Antibody replacements at a tryptophan-bearing site on p23-2

A tryptophan on a helix, flanked by loops rich in charged residues, marks this site on isoform 2 of the rosid co-chaperone p23-2. Every structure here is a computer model, and every effect on binding is predicted from those models, not measured.

Target sequence: MSRNPEVLWAQRSDKVYLTVALPDAKDISVKCEPQGLFSFSALGAQGERFEFSLELYGKIMTEYRKNVGLRNIIFSIQKEERSWWTRLLKSEEKPAPYIKVDWNKWCDEDEEVNCKS

Starting antibody Fv: VH: EVQLVQSGAEVKKPGSSVKVSCKASGGFFKNLIISWVRQAPGQGLEWMGAILTILDYTNYAQKFQGRVTITADESTSTAYMELSSLRSEDTAVYYCARAAIWDLGRRYWGQGTLVTVSS VL: NFMLTQPHSVSESPGKTVTISCTRSSGSIGDSPVQWYQQRPGSAPTTVIYENKARPSGVPDRFSGSIDSSSNSASLTISGLKTEDEADYYCQSLGGSKTTTVFGGGTKLTVL

Modelled complex:
Amino acid sequence: MSRNPEVLWAQRSDKVYLTVALPDAKDISVKCEPQGLFSFSALGAQGERFEFSLELYGKIMTEYRKNVGLRNIIFSIQKEERSWWTRLLKSEEKPAPYIKVDWNKWCDEDEEVNCKS
Amino acid sequence: EVQLVQSGAEVKKPGSSVKVSCKASGGFFKNLIISWVRQAPGQGLEWMGAILTILDYTNYAQKFQGRVTITADESTSTAYMELSSLRSEDTAVYYCARAAIWDLGRRYWGQGTLVTVSS
Amino acid sequence: NFMLTQPHSVSESPGKTVTISCTRSSGSIGDSPVQWYQQRPGSAPTTVIYENKARPSGVPDRFSGSIDSSSNSASLTISGLKTEDEADYYCQSLGGSKTTTVFGGGTKLTVL
């Protein structure tokens, strides 16, 4: 049966960062649609299936960057329009427990030039 | 039921300090941003600063730098705003307001605390 | 590091329509979503519009919000004015940070 990985999020004026806490992920599959759909699936180190699907707050470009690390996968998703979002998801409900703020990437707008990517 | 309950009205002398409390009931306090906003009689809303409770991270309006201290106590789910070196123009209603870290566009306000600074 | 400028006061008759402007001094009005608050005397502010044009539950659809990039402004429009709409109205935007808030100077709406 599939499970949800922990997903950490942060933003900039022009992009969203999603960090998927999944070590040694295999068979990574991503669907990224302009209306804000971002879907992920992969196999974990033990062959178990991890997946999630998010309807993001705003429209996004279909191109994204992926950086696969030892313990996580970092996605950089370009926003269609430059703007700060008030929340990650289109839904106004509290996000599912596996979605958490990425404090290491958290950045205030007027300090954006000094924040780490 | 989102509720913010602030401490009662205070009368202070010039040069003293005031510390206003804001207790958040229900939910997880560390998932909040608590802002402090004041309103002098007949005047508009003036943002003073805010605290991101989980990190104990504060940001103050330049006007209040050096005079304001915003703190939070997770064990009692209470935020505090202390304003020092009070002057008569600090007479105002002081509001706390909260937003969830996942939705910055909606805020819930406390009832306000009147602070009067007079000789 | 920007200001939001509102007219000091506006007035209009019951049943009519009023628009309250909120002009951003630097940067683009579209850079951060705009909220609108209503404040009656002696009361805390309450939200009537968030995220430029969304209405909270319980706010009548005669309240609407918009933004205009050409004038670099946001607007609150109230149609079918009622005497209960008499209040102060503030626009608000996130400043240069998610913890920073910029308020407009406020507009007193009088319903005559």

Numbering runs sequentially along each chain. Antibody residues carry VH or VL, and all others belong to the target.

At the start, VH L52, I54, L55 and I101 surround the helical tryptophan, target W103. VH CDR-H3 also reaches target T86, R87, E92, K94 and P95, while the VL loops meet target S83, W84 and the acidic stretch from D108 to D110. This design is the current lead until a trial improves on it.

What happens with W to N at VH position 102, together with S to R at VL position 97? Predicted affinity decreases sharply. In the current lead, VH W102 lies against target K94 and P95, and VL S97 in CDR-L3 touches D108. The variant cannot be placed reliably. Losing the broad ring may be costly, but this trial does not separate the two replacements.

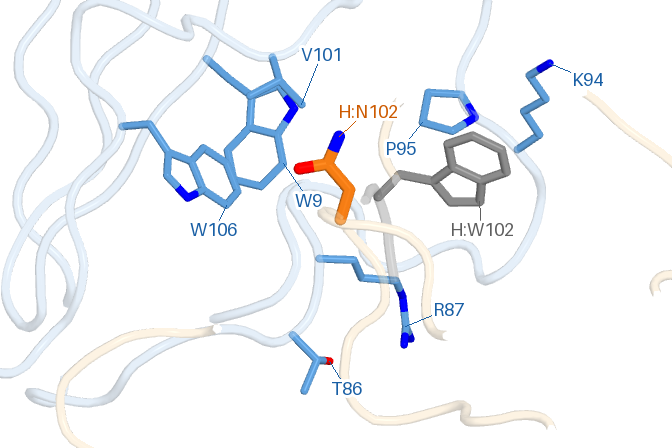
W to N at VH position 102, overlaid on the earlier pose near K94 and P95, with the old side chain gray, the new one orange and target residues blue. The close-ups each come from a single predicted structure, whose polar contacts are dashed; the discussion ignores those that don't recur across predictions.

How does S to R at both VL positions 32 and 97 fare? It scores above the start and becomes the current lead. In CDR-L1, VL S32 hydrogen bonds to E109, whereas arginine forms a salt bridge there and also rests against W84. VL R97 only grazes target D108 and D110. Positive charge plausibly suits this acidic loop, though the gain belongs to the pair.

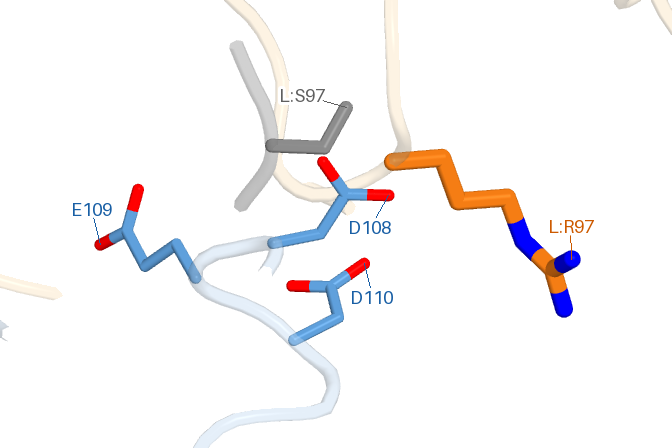
S to R at VL position 97, beside target D108, E109 and D110.

What about I to R at VH position 54? The modelled interaction gets much weaker. This CDR-H2 isoleucine sits against W103, and the arginine variant has no dependable pose. A flexible, charged side chain probably substitutes poorly for compact hydrophobic contact.

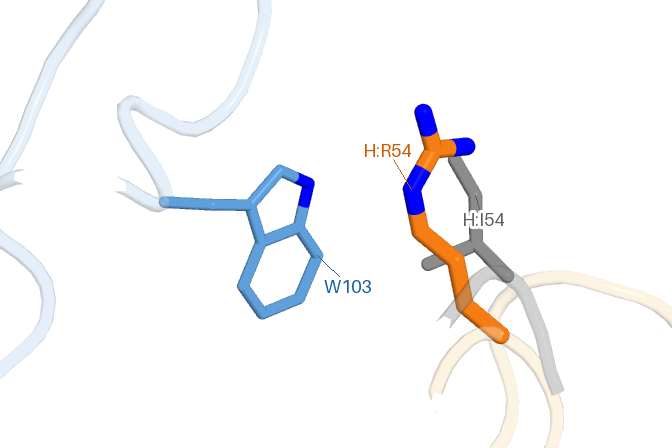
I to R at VH position 54, beside target W103.

What does W to L at VH position 102 do? It comes out far behind in the prediction. Its placement is too uncertain to assign new contacts. Leucine is hydrophobic too, so the loss suggests that K94 and P95 favor the broad, flat face of tryptophan.

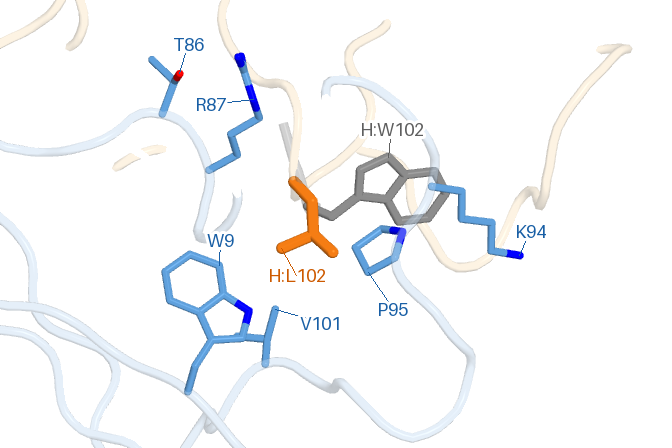
W to L at VH position 102, overlaid on the earlier pose near target K94 and P95.

How does the design respond to P to M at VL position 33? Predicted affinity increases, and the replacement is carried forward. Proline in this CDR-L1 position contacts T86. Methionine keeps that contact and also reaches target Y57, so its longer nonpolar side chain likely covers surface that proline cannot.

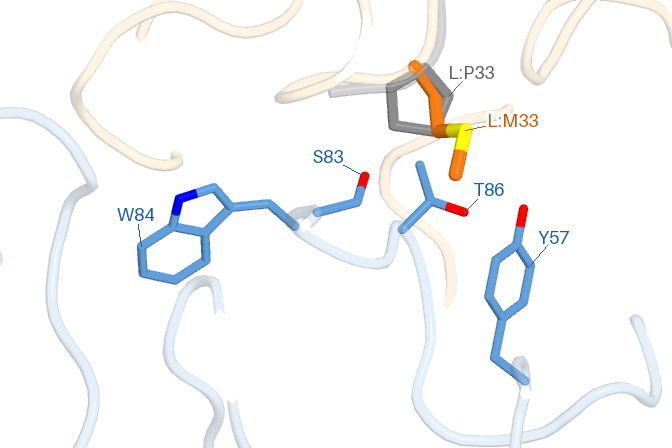
P to M at VL position 33, with target Y57 and T86.

What follows from I to Y at VH position 54 plus I to E at VH position 101? The pair scores below the current lead. Tyrosine only brushes W103, where isoleucine makes close contact. Glutamate in CDR-H3 still meets target V101 and W103, but brings a charge to nonpolar surface. Either change could explain the loss, which comes despite added contact between VH R106 and target E92.

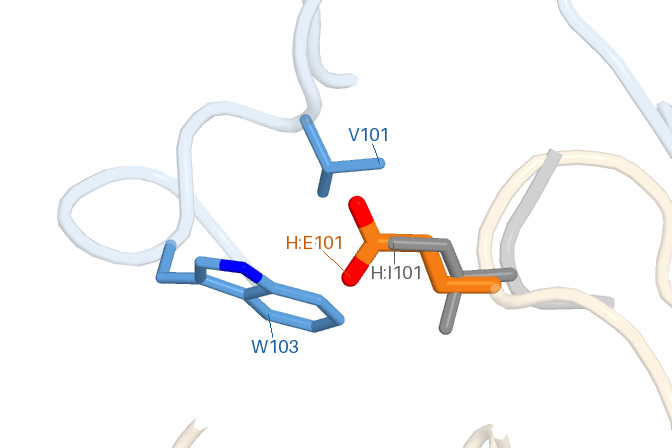
I to E at VH position 101, beside target V101 and W103.

And I to T at VH position 101 with W to Y at VH position 102? Predicted affinity is lower. Threonine keeps the contact with W103 but loses V101, while tyrosine still lies against K94 and P95. Both side chains are smaller than those they replace and may bury less surface, though their separate effects are unknown.

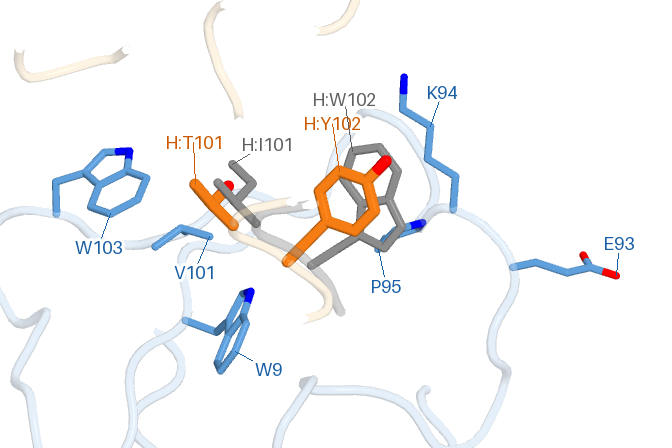
I to T at VH position 101 and W to Y at VH position 102, near target K94, P95, V101 and W103.

What comes of D to E at VL position 31 with R to A at VL position 32? Predicted affinity is about unchanged, and the current lead stays. VL E31 keeps the backbone hydrogen bond to W84 but loses the one to S83. Alanine gives up arginine's contact with W84 and its salt bridge to E109. New contacts elsewhere may compensate: VL R97 with E109, VH L55 with W106, and VH Y57 with D108.

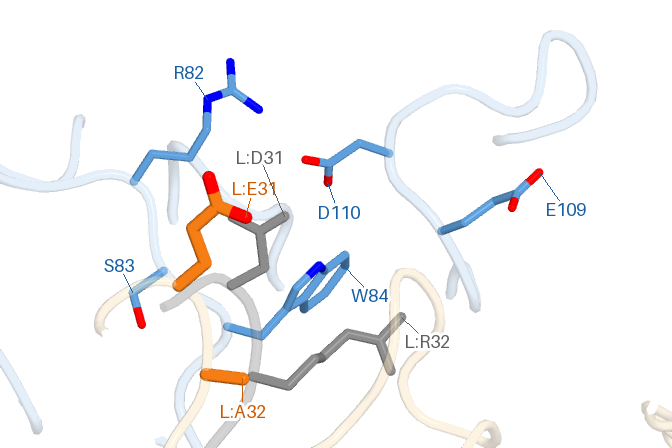
D to E at VL position 31 and R to A at VL position 32, near target S83, W84 and E109.

Where does D to N at VL position 31, paired with E to W at VL position 51, land? It scores far below the current lead. VL E51 in CDR-L2 hydrogen bonds to target Y57 and T86 and forms a salt bridge with R87, while the VL D31 backbone holds S83 and W84. Tryptophan seems ill suited to glutamate's polar network, but with two replacements and no trustworthy pose, the cause stays open.

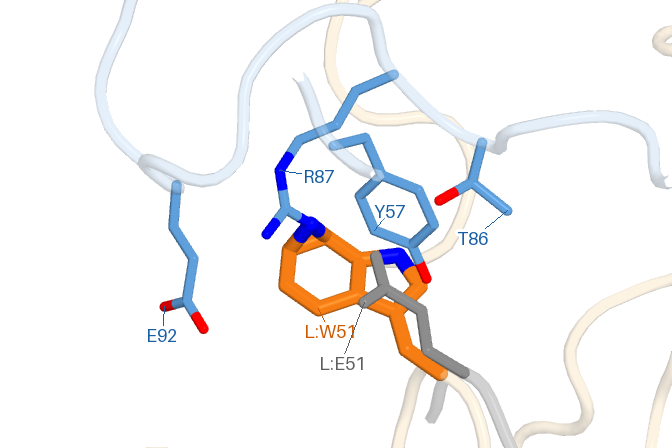
E to W at VL position 51, among target Y57, T86, R87 and E92.

What is the effect of G to L at VH position 105? Predicted affinity is much lower. This CDR-H3 glycine hardly meets T86. Leucine presses against it, and the antibody shifts. VL R97 gains a salt bridge to D110, but backbone hydrogen bonds disappear from VH L104 to T86 and from VL G30 and VL D31 to S83. There appears to be too little room for leucine.

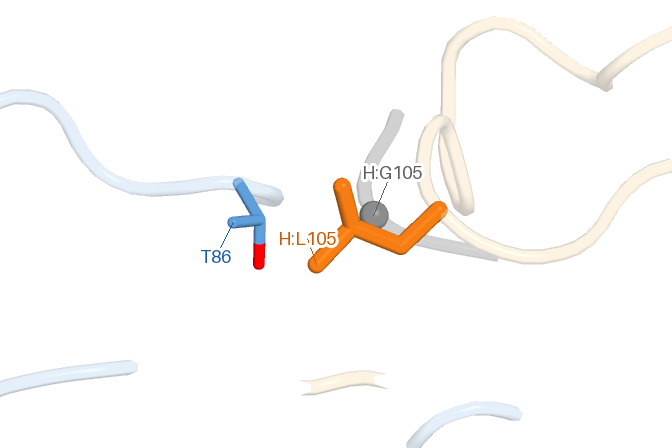
G to L at VH position 105, beside target T86.

How about D to N at VH position 103 with R to S at VL position 97? The modelled interaction gets stronger, and both replacements enter the current lead. Beforehand, VH D103 rests against R87, and VL R97 skims D108 and E111. Afterward, asparagine only brushes T86, R87 and E92, and the restored serine has no lasting target contact. These contacts do not explain the gain.

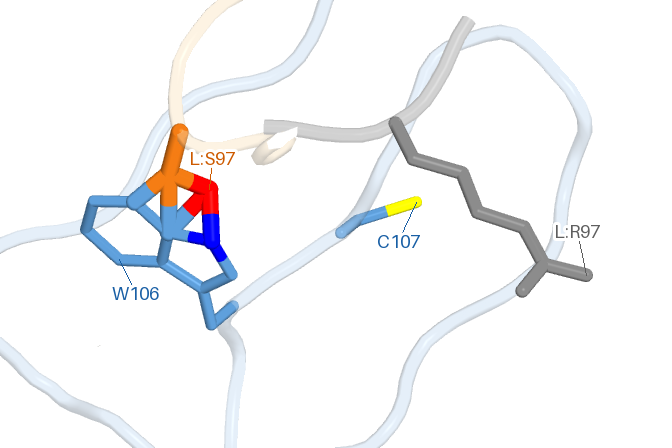
R to S at VL position 97, with the earlier antibody overlaid on the new pose near target W106 and C107.

What does T to L at VL position 99 bring? Predicted affinity increases greatly, making this the current lead. Threonine in this CDR-L3 position has no consistent target partner, whereas leucine settles against W106. VH L55 now meets W106 too, VL S97 hydrogen bonds to D110, and VL K98 touches C107, although VL R32 loses some contact with E109. Hydrophobic enclosure of W106 is a likely reason for the gain.

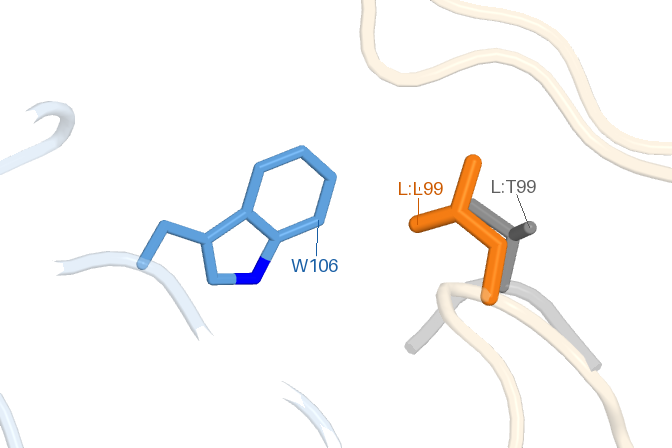
T to L at VL position 99, beside target W106.

How does L to Y at VH position 104 compare? It comes out far behind in the prediction. Both residues touch T86 and keep the backbone hydrogen bond to it. Elsewhere, VH R106 loses its salt bridge to E92 and VL R32 loses contact with W84, while VH Y57 and VH N59 gain hydrogen bonds to D108. The larger ring may unsettle the surrounding interface.

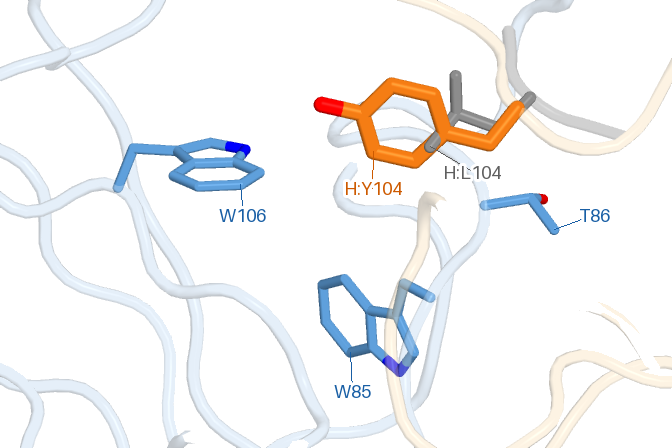
L to Y at VH position 104, near target W85, T86 and W106.

What happens with R to F at VH position 106 and R to D at VL position 32? The modelled interaction gets far weaker, and no reliable pose emerges. In the current lead, these arginines form salt bridges with E92 and E109, respectively. Removing both positive charges and adding a negative one near the acidic loop is probably unfavorable, though neither replacement is tested alone.

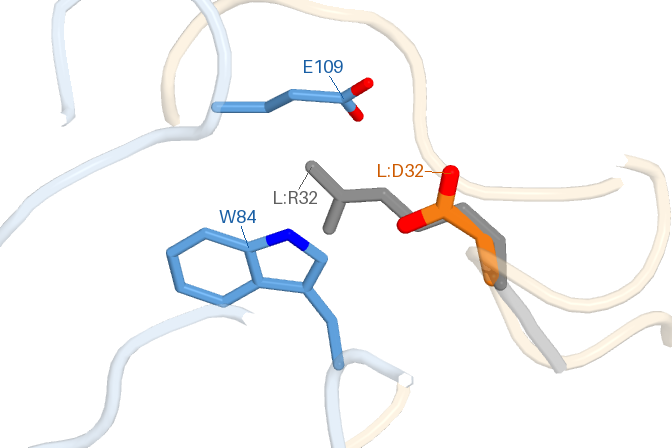
R to D at VL position 32, overlaid on the earlier pose near target W84 and E109.

Which design ranks highest overall? It carries D to N at VH position 103, S to R at VL position 32, P to M at VL position 33 and T to L at VL position 99. Its predicted affinity is far higher than the start's, and its interface is modelled with confidence.

Its sequence: VH: EVQLVQSGAEVKKPGSSVKVSCKASGGFFKNLIISWVRQAPGQGLEWMGAILTILDYTNYAQKFQGRVTITADESTSTAYMELSSLRSEDTAVYYCARAAIWNLGRRYWGQGTLVTVSS VL: NFMLTQPHSVSESPGKTVTISCTRSSGSIGDRMVQWYQQRPGSAPTTVIYENKARPSGVPDRFSGSIDSSSNSASLTISGLKTEDEADYYCQSLGGSKLTTVFGGGTKLTVL

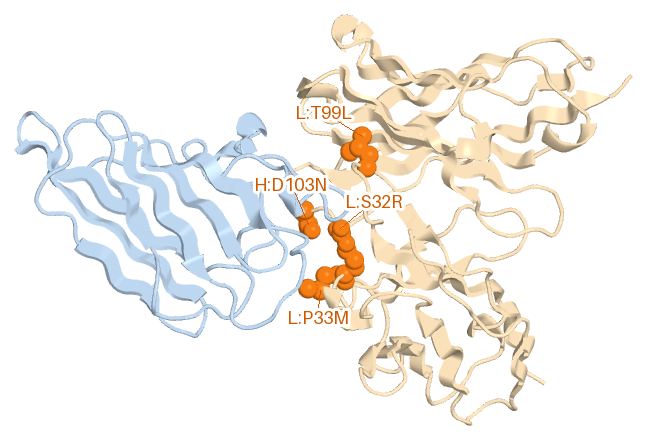
The whole final complex, with the target pale blue, the antibody pale orange and side chains that differ from the start as orange spheres.

What does this target want from a binder? The predictions favor aliphatic side chains around its tryptophans: VH L52, I54, L55 and I101 at target W103, and VL L99 at target W106. They favor a broad aromatic ring at VH position 102 against K94 and P95, and methionine at VL position 33 to reach target Y57 and T86. Around these, the best design pairs VH R106 with E92, VL E51 with R87, and VL R32 with E109, although that last pairing appears dispensable in one combination.

The predictions disfavor shrinking VH W102 and adding bulk at VH positions 104 and 105, where the loop runs close to T86. Less certainly, because most of the evidence comes from paired replacements, they also argue against placing charges beside W103 or replacing VL E51 or VH R106 with aromatic residues.